Nanobody substitutions at a loop of acylphosphatase

The surface this nanobody covers, on an acylphosphatase from the Parcubacteria group, combines hydrophobic loop residues and exposed backbone with charged side chains from neighbouring helices. All structures and outcomes here are computed predictions, untested by experiment.

Target sequence: MEIEEVRCIVSGKVQGVFYRDFVVKHARHLALAGYVRNAPDFKVEVVAQGYRDKLEKLVEHLRKGPFLARVSKVDVEWQEPSEKLGSFVVVF

Starting nanobody, numbered sequentially along the chain: EVQLVESGGGLVQPGGSLRLSCAASGRTFSDLSLAWYRQAPGKGRELVAGIDTTGFTAYADSVKGRFTISRDNAKNTLYLQMNSLRPEDTAVYYCVAVLKTRLGPYSPLYKNEIYWGQGTLVTVSS

The two are predicted to dock like this:
Amino acid sequence: MEIEEVRCIVSGKVQGVFYRDFVVKHARHLALAGYVRNAPDFKVEVVAQGYRDKLEKLVEHLRKGPFLARVSKVDVEWQEPSEKLGSFVVVF
Amino acid sequence: EVQLVESGGGLVQPGGSLRLSCAASGRTFSDLSLAWYRQAPGKGRELVAGIDTTGFTAYADSVKGRFTISRDNAKNTLYLQMNSLRPEDTAVYYCVAVLKTRLGPYSPLYKNEIYWGQGTLVTVSS
Repeated sequence: MEIEEVRCIVSGKVQGVFYRDFVVKHARHLALAGYVRNAPDFKVEVVAQGYRDKLEKLVEHLRKGPFLARVSKVDVEWQEPSEKLGSFVVVF
Repeated sequence: EVQLVESGGGLVQPGGSLRLSCAASGRTFSDLSLAWYRQAPGKGRELVAGIDTTGFTAYADSVKGRFTISRDNAKNTLYLQMNSLRPEDTAVYYCVAVLKTRLGPYSPLYKNEIYWGQGTLVTVSS
């Protein structure tokens, strides 16, 4: 199976609700590489690399979010990996 | 509908410990995400700690290493173990339950149903 990459932009009440910690936990349990960061306009950006079935599971977690989050939209873009990313981390 | 009743608050000296409990009724406890919030006099409510249905926990930076959130699904009870208490921990502590449900049977989006307890006062003073 090939390593794929997904970039997600999460909109809603998603900053200040432990969203980034939530993403790191799930991504690491799925053995995905990549990062999560706060993005402009109070959004969250996630870039993840791994097998497609694991990436799809991560996207479902992003749509639900941690219990305090209210996710109004998840923009999902599948793309070719430009470079190999490391262990899943928060980027500031 | 969910009803939440906190207990375990009281007066304690700095450096002391307290264990807060929150008994829940009205819904299957294992379906609820749970949290502790606190409100100090003259301040807004702030998230202290949370625990979801999968066991994911998160803590405010001000309490990390001192407070531990846990849940006992068999007893329908949420706990907050508070150690090394400081005067700035003085607040009313609230138990909060959140049920996330899909907006519709095929919707990728969720809404939150949020339930609050009445609060229990913790005072940390010499």

At the outset, the target's Phe67 lies among the binder's Ser33, Asp52, Val98 and Lys100, while target Leu68 meets the framework's Tyr37 and Leu47. Each mutant is made from the best binder so far, the parent, and compared with it.

The first mutant combines Asp52→Ile in CDR2 with Lys100→Trp in CDR3. Both original residues touch target Phe67, and the lysine also contacts target Lys64 and hydrogen-bonds to the backbone there and at Ala69. The pair is predicted to weaken binding greatly, and no reliable binding mode emerges. Tryptophan probably cannot reproduce those hydrogen bonds, though either substitution could be responsible.

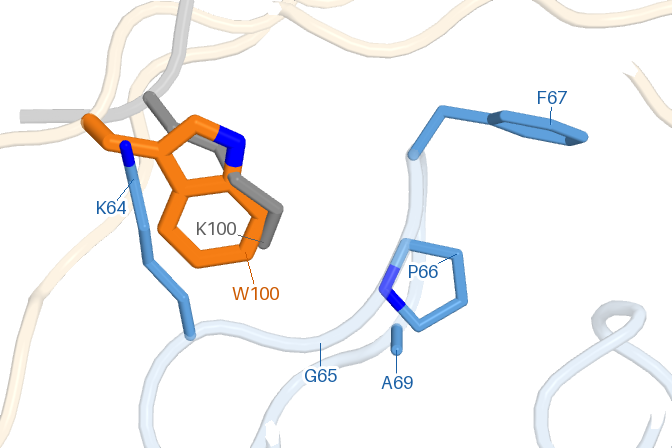
Lys100→Trp beside target residues Lys64 to Phe67 and Ala69, with the old side chain gray, the new one orange and the target blue. Each close-up shows one of several predicted models, with close polar atoms joined by dashes; some don't hold up in repeat predictions, and the text doesn't count them.

Next come Phe56→Met, Arg102→Lys and Tyr110→Lys. In CDR2, Phe56 rests on the target helix bearing Asp21, Phe22 and Lys25; in CDR3, Arg102 forms a salt bridge with target Glu60, and Tyr110 lies against target Arg63 and Lys64. This mutant badly underperforms in silico. Its placement is uncertain, perhaps because two aromatic packing surfaces disappear together.

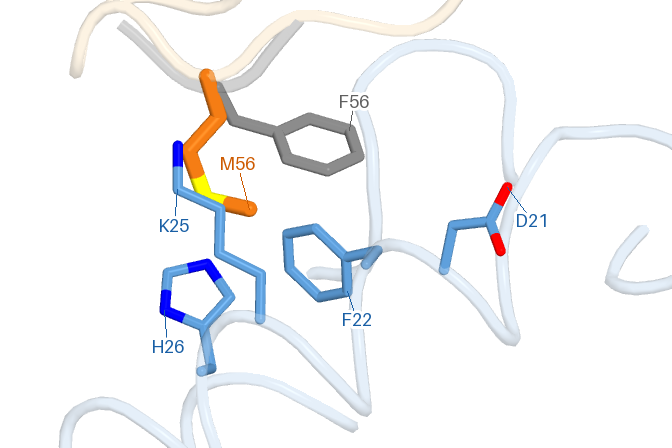
Phe56→Met, overlaid on the parent's pose, near target Asp21, Phe22, Lys25 and His26.

Phe56→Trp alone changes the ring lying on that helix. It is expected to enhance affinity, and the mutant becomes the parent. Tryptophan touches the same target residues, Asp21, Phe22 and Lys25, so the likely benefit is fuller coverage of the phenyl ring and the lysine's aliphatic stem.

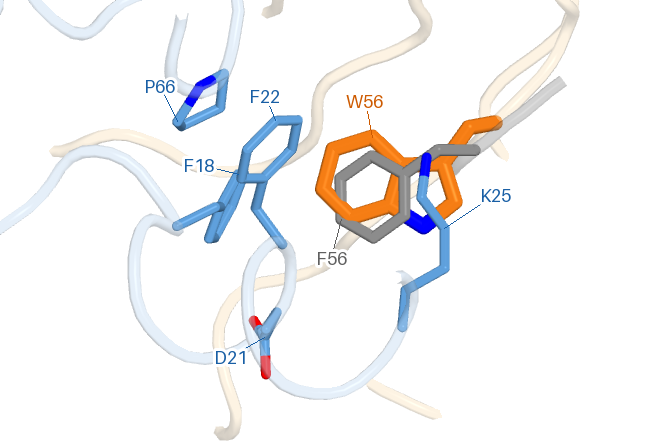
Phe56→Trp with target Phe18, Asp21, Phe22, Lys25 and Pro66.

Asp52→Trp, Lys100→Leu and Tyr110→Glu alter the side chains around target Phe67 and Lys64, including the lysine that now bonds to the target backbone at Lys64, Pro66 and Ala69. Predicted affinity falls sharply. Trp52 reaches target Phe18, Pro66 and Phe67, but Leu100 retains only Phe67, Glu110 scarcely meets Lys64, and binder Asn112 loses its bond to target Ala69. Added hydrophobic contact apparently cannot make up for the lost hydrogen bonds and packing.

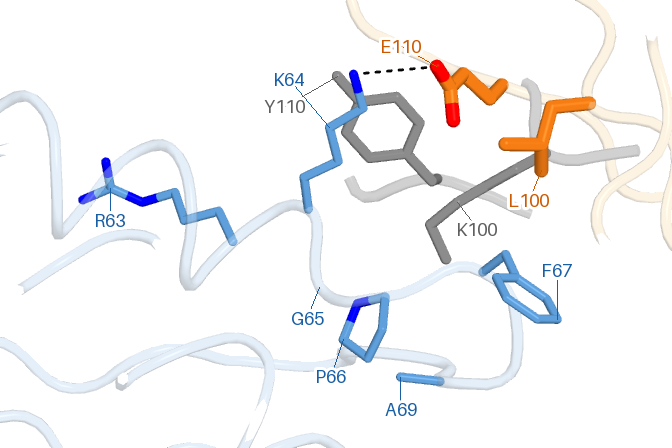
Lys100→Leu and Tyr110→Glu beside target Arg63 to Phe67 and Ala69.

Trp56→Ile, Lys100→Tyr and Leu109→Ser change the helix contact, the backbone-binding lysine and a CDR3 contact with target Ser72. Together they are expected to reduce affinity severely. No convincing complex forms, plausibly because several separate supports are disturbed at once.

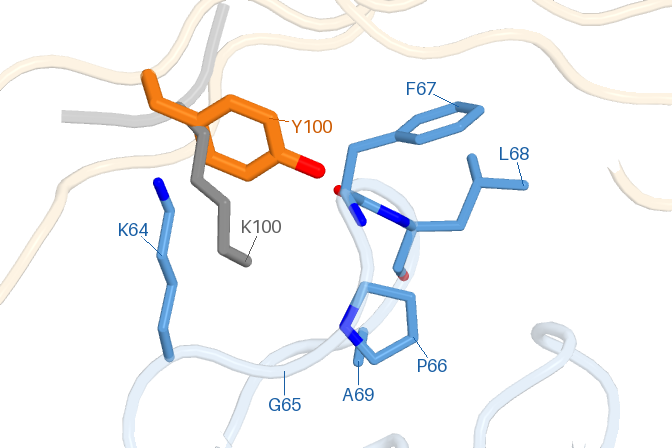
Lys100→Tyr, superimposed on the parent's pose, with target Lys64 to Ala69.

Thr57→Ala trims a CDR2 residue that has no consistent target contact. Predicted binding is essentially unchanged, and the parent stays. Alanine makes no stable contact either, as suits a position outside the interface.

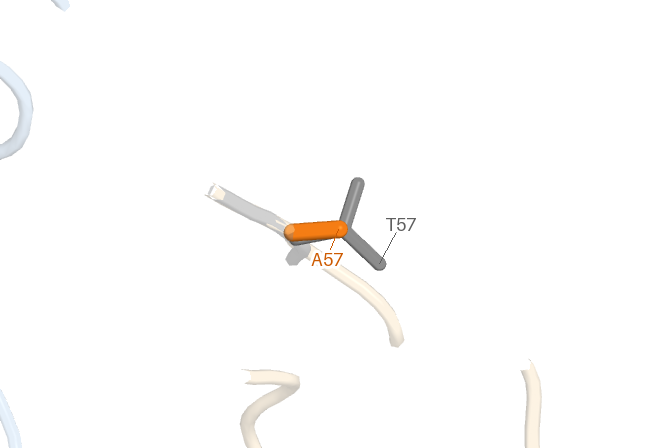
Thr57→Ala, with no target residue near enough to draw.

Trp56→Phe restores the original ring on the target helix, alongside Leu103→Pro at a CDR3 position without a regular partner. The mutant underperforms in silico. Phe56 meets target Phe18, Asp21 and Lys25 but not Phe22, binder Tyr110 regains target Arg63, and Pro103 stays unengaged. This fits the earlier preference for tryptophan, although the proline may contribute.

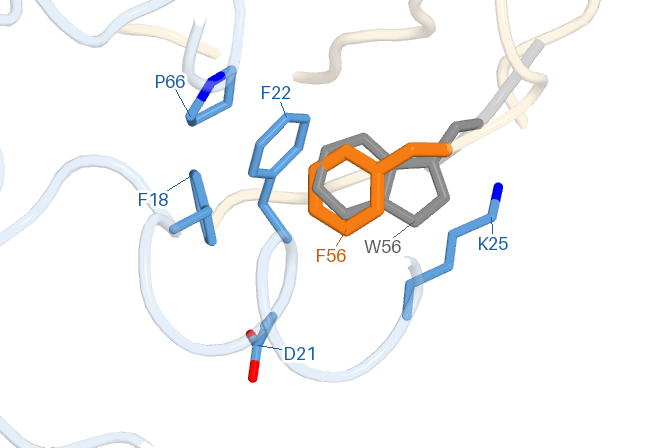
Trp56→Phe among target Phe18, Asp21, Phe22, Lys25 and Pro66.

Leu34→Tyr changes a CDR1 residue that grazes target Phe67, and Tyr110→Pro replaces the ring against target Lys64. The combination is predicted to strengthen binding and is carried forward. Tyr34 still only grazes Phe67, and Pro110 brushes target Arg70 and Val71. The binder's own Lys64 gains a salt bridge to target Asp21, while binder Tyr37, Lys100 and Asn112 give up interactions with target Leu68, Lys64 and Phe67, respectively. These contacts do not readily explain the gain.

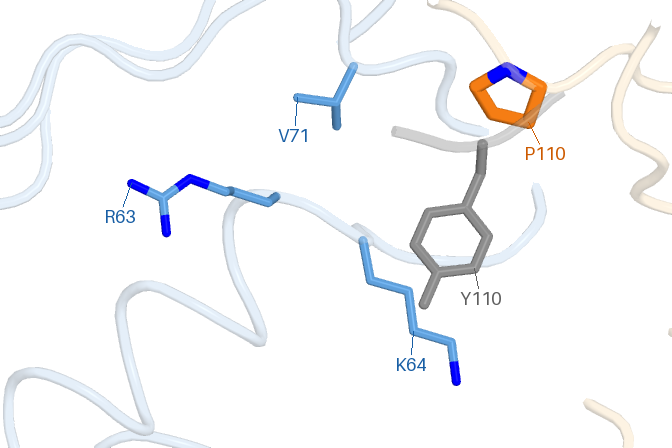
Tyr110→Pro near target Arg63, Lys64 and Val71.

Tyr34→Leu and Trp56→Phe revert the residue skimming target Phe67 and the ring covering the helix and, in this parent, target Pro66. Binding is predicted to weaken markedly. Phe56 keeps the helix contacts and trades Pro66 for Phe67, packing around target Leu68 rearranges, and the new salt bridge disappears. Since this is simply the starting sequence with Pro110, the proline alone seems insufficient to account for the progress.

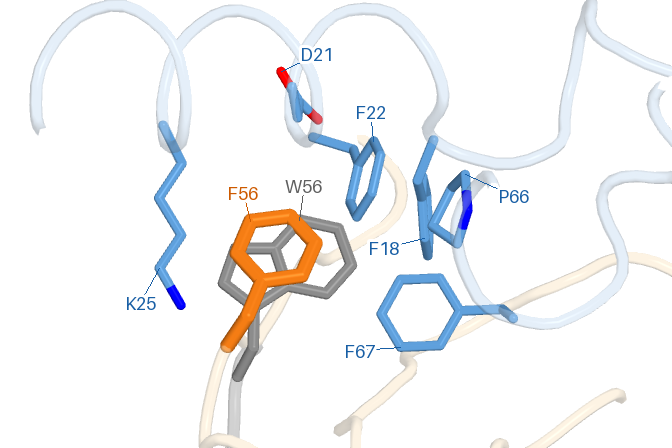
Trp56→Phe with target Phe18, Asp21, Phe22, Lys25, Pro66 and Phe67.

Ser33→Asn and Ala35→Met in CDR1, with Asp52→Trp, replace side chains that all touch target Phe67. The computed result is far worse, with no dependable pose. Enlarging them all probably leaves too little room for the phenyl ring.

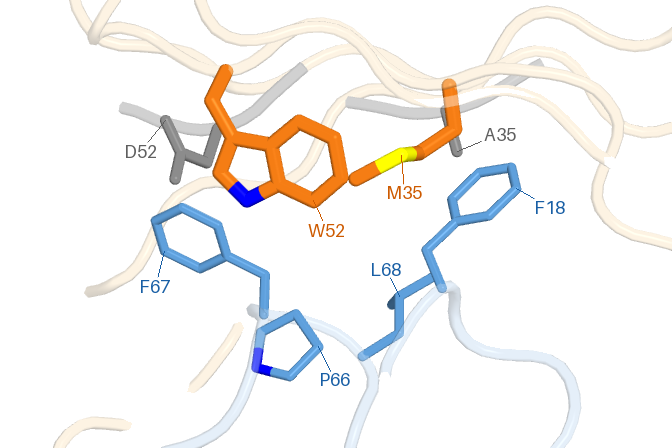
Asp52→Trp and Ala35→Met around target Phe18, Pro66, Phe67 and Leu68.

Trp56→Glu and Leu109→Asp put carboxylates where the binder meets the target helix and Ser72. A large reduction in affinity is expected, and the binder cannot be placed with confidence. Losing the indole and having to desolvate acidic groups are both plausible costs.

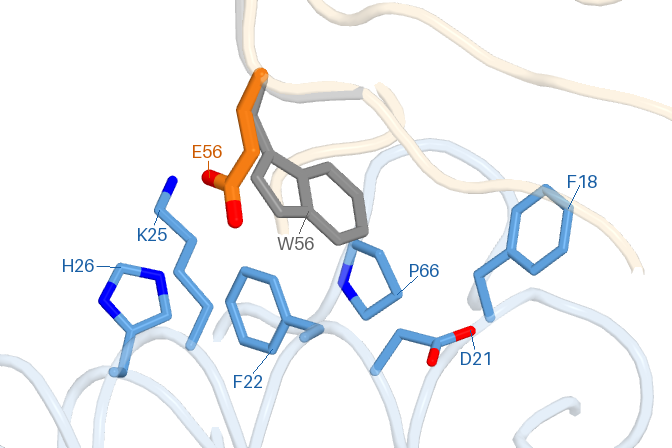
Trp56→Glu, laid over the parent's pose, near target Phe18, Asp21, Phe22 and Lys25.

Asp52→Arg and Val98→Ala change the CDR2 and CDR3 walls around target Phe67. This mutant falls far below the parent in silico and has no well-defined pose. Arginine may crowd one side of the pocket while alanine withdraws support from the other.

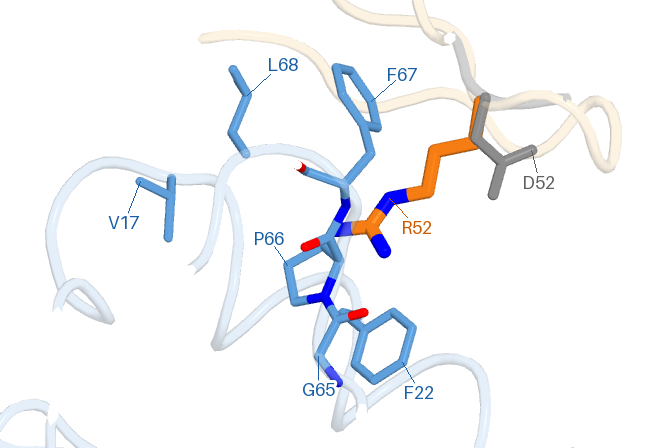
Asp52→Arg, overlaid on the parent's pose, with target Val17, Phe22 and Gly65 to Leu68.

Gly50→Leu adds a side chain where CDR2 only just reaches target Phe18 and Phe67. Expected affinity hardly moves, so the glycine stays. Leucine packs against both rings and binder Ala60 gains Phe18, but binder Ala35 loses Phe67, Trp56 loses target Pro66, and Lys100 loses its bond to target Lys64. Gains and losses seem to cancel.

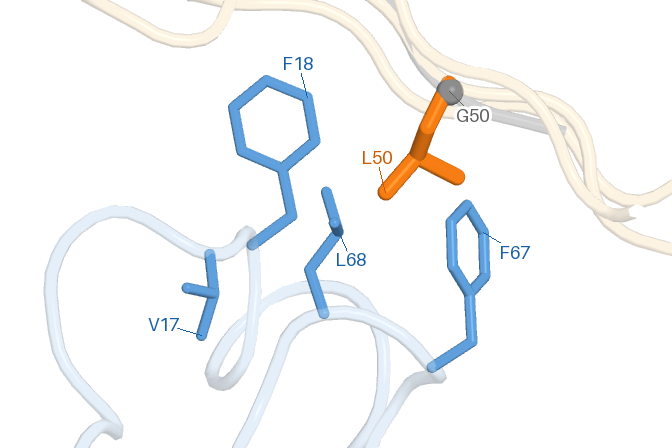
Gly50→Leu beside target Val17, Phe18, Phe67 and Leu68.

Leu109→Gly removes the side chain lying on target Ser72. The mutant roughly matches the parent in silico and is not kept. Gly109 skims target Arg70, binder Tyr106 picks up target Arg63, and Lys100 loses its bond to target Ala69. The leucine appears dispensable here, perhaps because CDR3 can adjust.

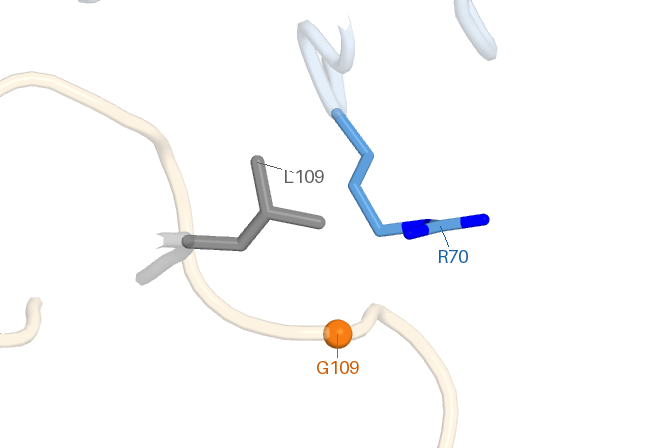
Leu109→Gly near target Arg70, with the parent laid onto the mutant's pose.

Ser33→Arg, Tyr34→Phe and Gly50→Met all border target Phe67, the serine closely and the others marginally. Predicted binding is about the same, and the parent stands. Arg33 maintains that contact, Phe34 remains peripheral, and Met50 reaches target Phe18, Phe67 and Leu68. The same interactions are lost as with Leu50, suggesting a similar trade.

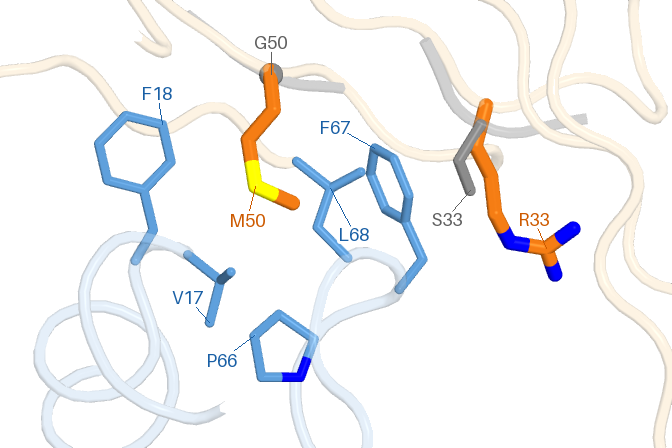
Gly50→Met and Ser33→Arg with target Val17, Phe18 and Pro66 to Leu68.

Tyr106→Gly, Pro110→Tyr and Ile114→Thr all lie in CDR3, where the proline brushes target Arg70 and Val71 and the other two lack steady contacts. The mutant outperforms the parent in silico and replaces it. Tyr110 returns to target Lys64, and binder Tyr37, Lys100 and Asn112 recover the interactions they gave up earlier, although the salt bridge to target Asp21 and contacts with Pro66 go. Gly106 and Thr114 remain unengaged and might act through loop conformation, but no single substitution can be credited.

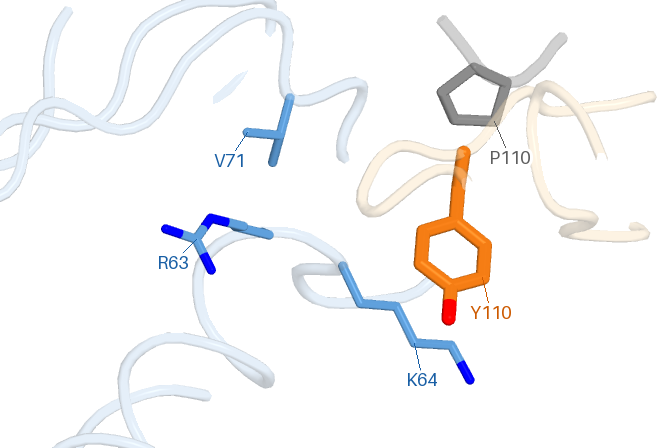
Pro110→Tyr beside target Arg63, Lys64 and Val71.

Ser33→Arg, Leu109→Ile and Tyr110→Phe alter residues now touching target Phe67, Val71 and Lys64, respectively. They are predicted to weaken binding greatly. Arg33 still meets Phe67, but Ile109 and Phe110 hold no stable contact, and binder Ala35, Tyr37 and Lys100 lose packing. Since Arg33 was tolerated in another combination, the conservative-looking CDR3 changes may be at fault, though they are not isolated.

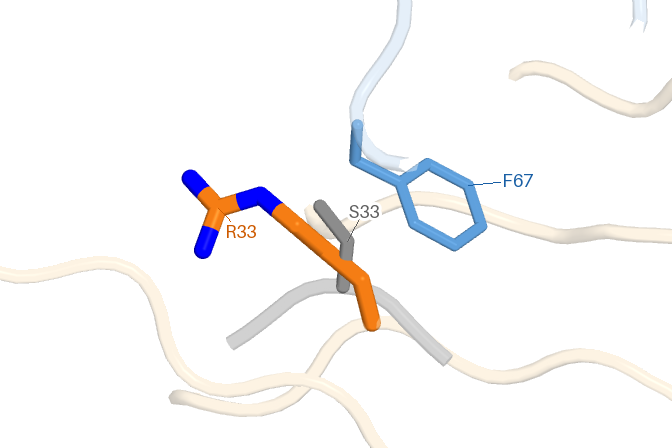
Ser33→Arg against target Phe67.

The best design is therefore the parent carrying Leu34→Tyr, Phe56→Trp, Tyr106→Gly and Ile114→Thr, with Tyr110 restored. It far outperforms the starting nanobody in silico, and its interface is confidently predicted.

Final sequence: EVQLVESGGGLVQPGGSLRLSCAASGRTFSDLSYAWYRQAPGKGRELVAGIDTTGWTAYADSVKGRFTISRDNAKNTLYLQMNSLRPEDTAVYYCVAVLKTRLGPGSPLYKNETYWGQGTLVTVSS

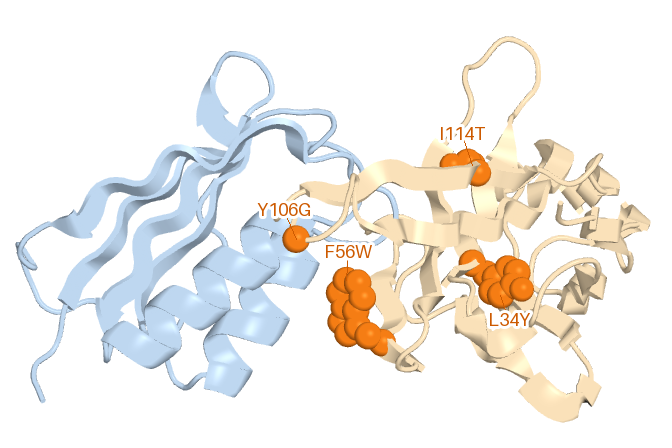
The final complex, with the target pale blue, the binder pale orange and side chains that differ from the start as orange spheres.

The predictions favor a binder that encloses target Phe67 with compact side chains, here Ser33, Ala35, Asp52 and Val98, while Tyr37, Leu47 and Ala58 cover the hydrophobic patch of target Val17, Phe18 and Leu68. They favor hydrogen-bonding groups for the target's loop backbone, supplied by Lys100 and Asn112, and a broad aromatic against the helix, where Trp56 is the only gain traced to a single substitution. Binder position 110 depends on its context, and extra bulk at 50 brings no net benefit. The changes to avoid, with the caveat that all were tried in combination, are replacing Lys100, putting large or hydrophobic residues at 52, and shrinking or charging position 56.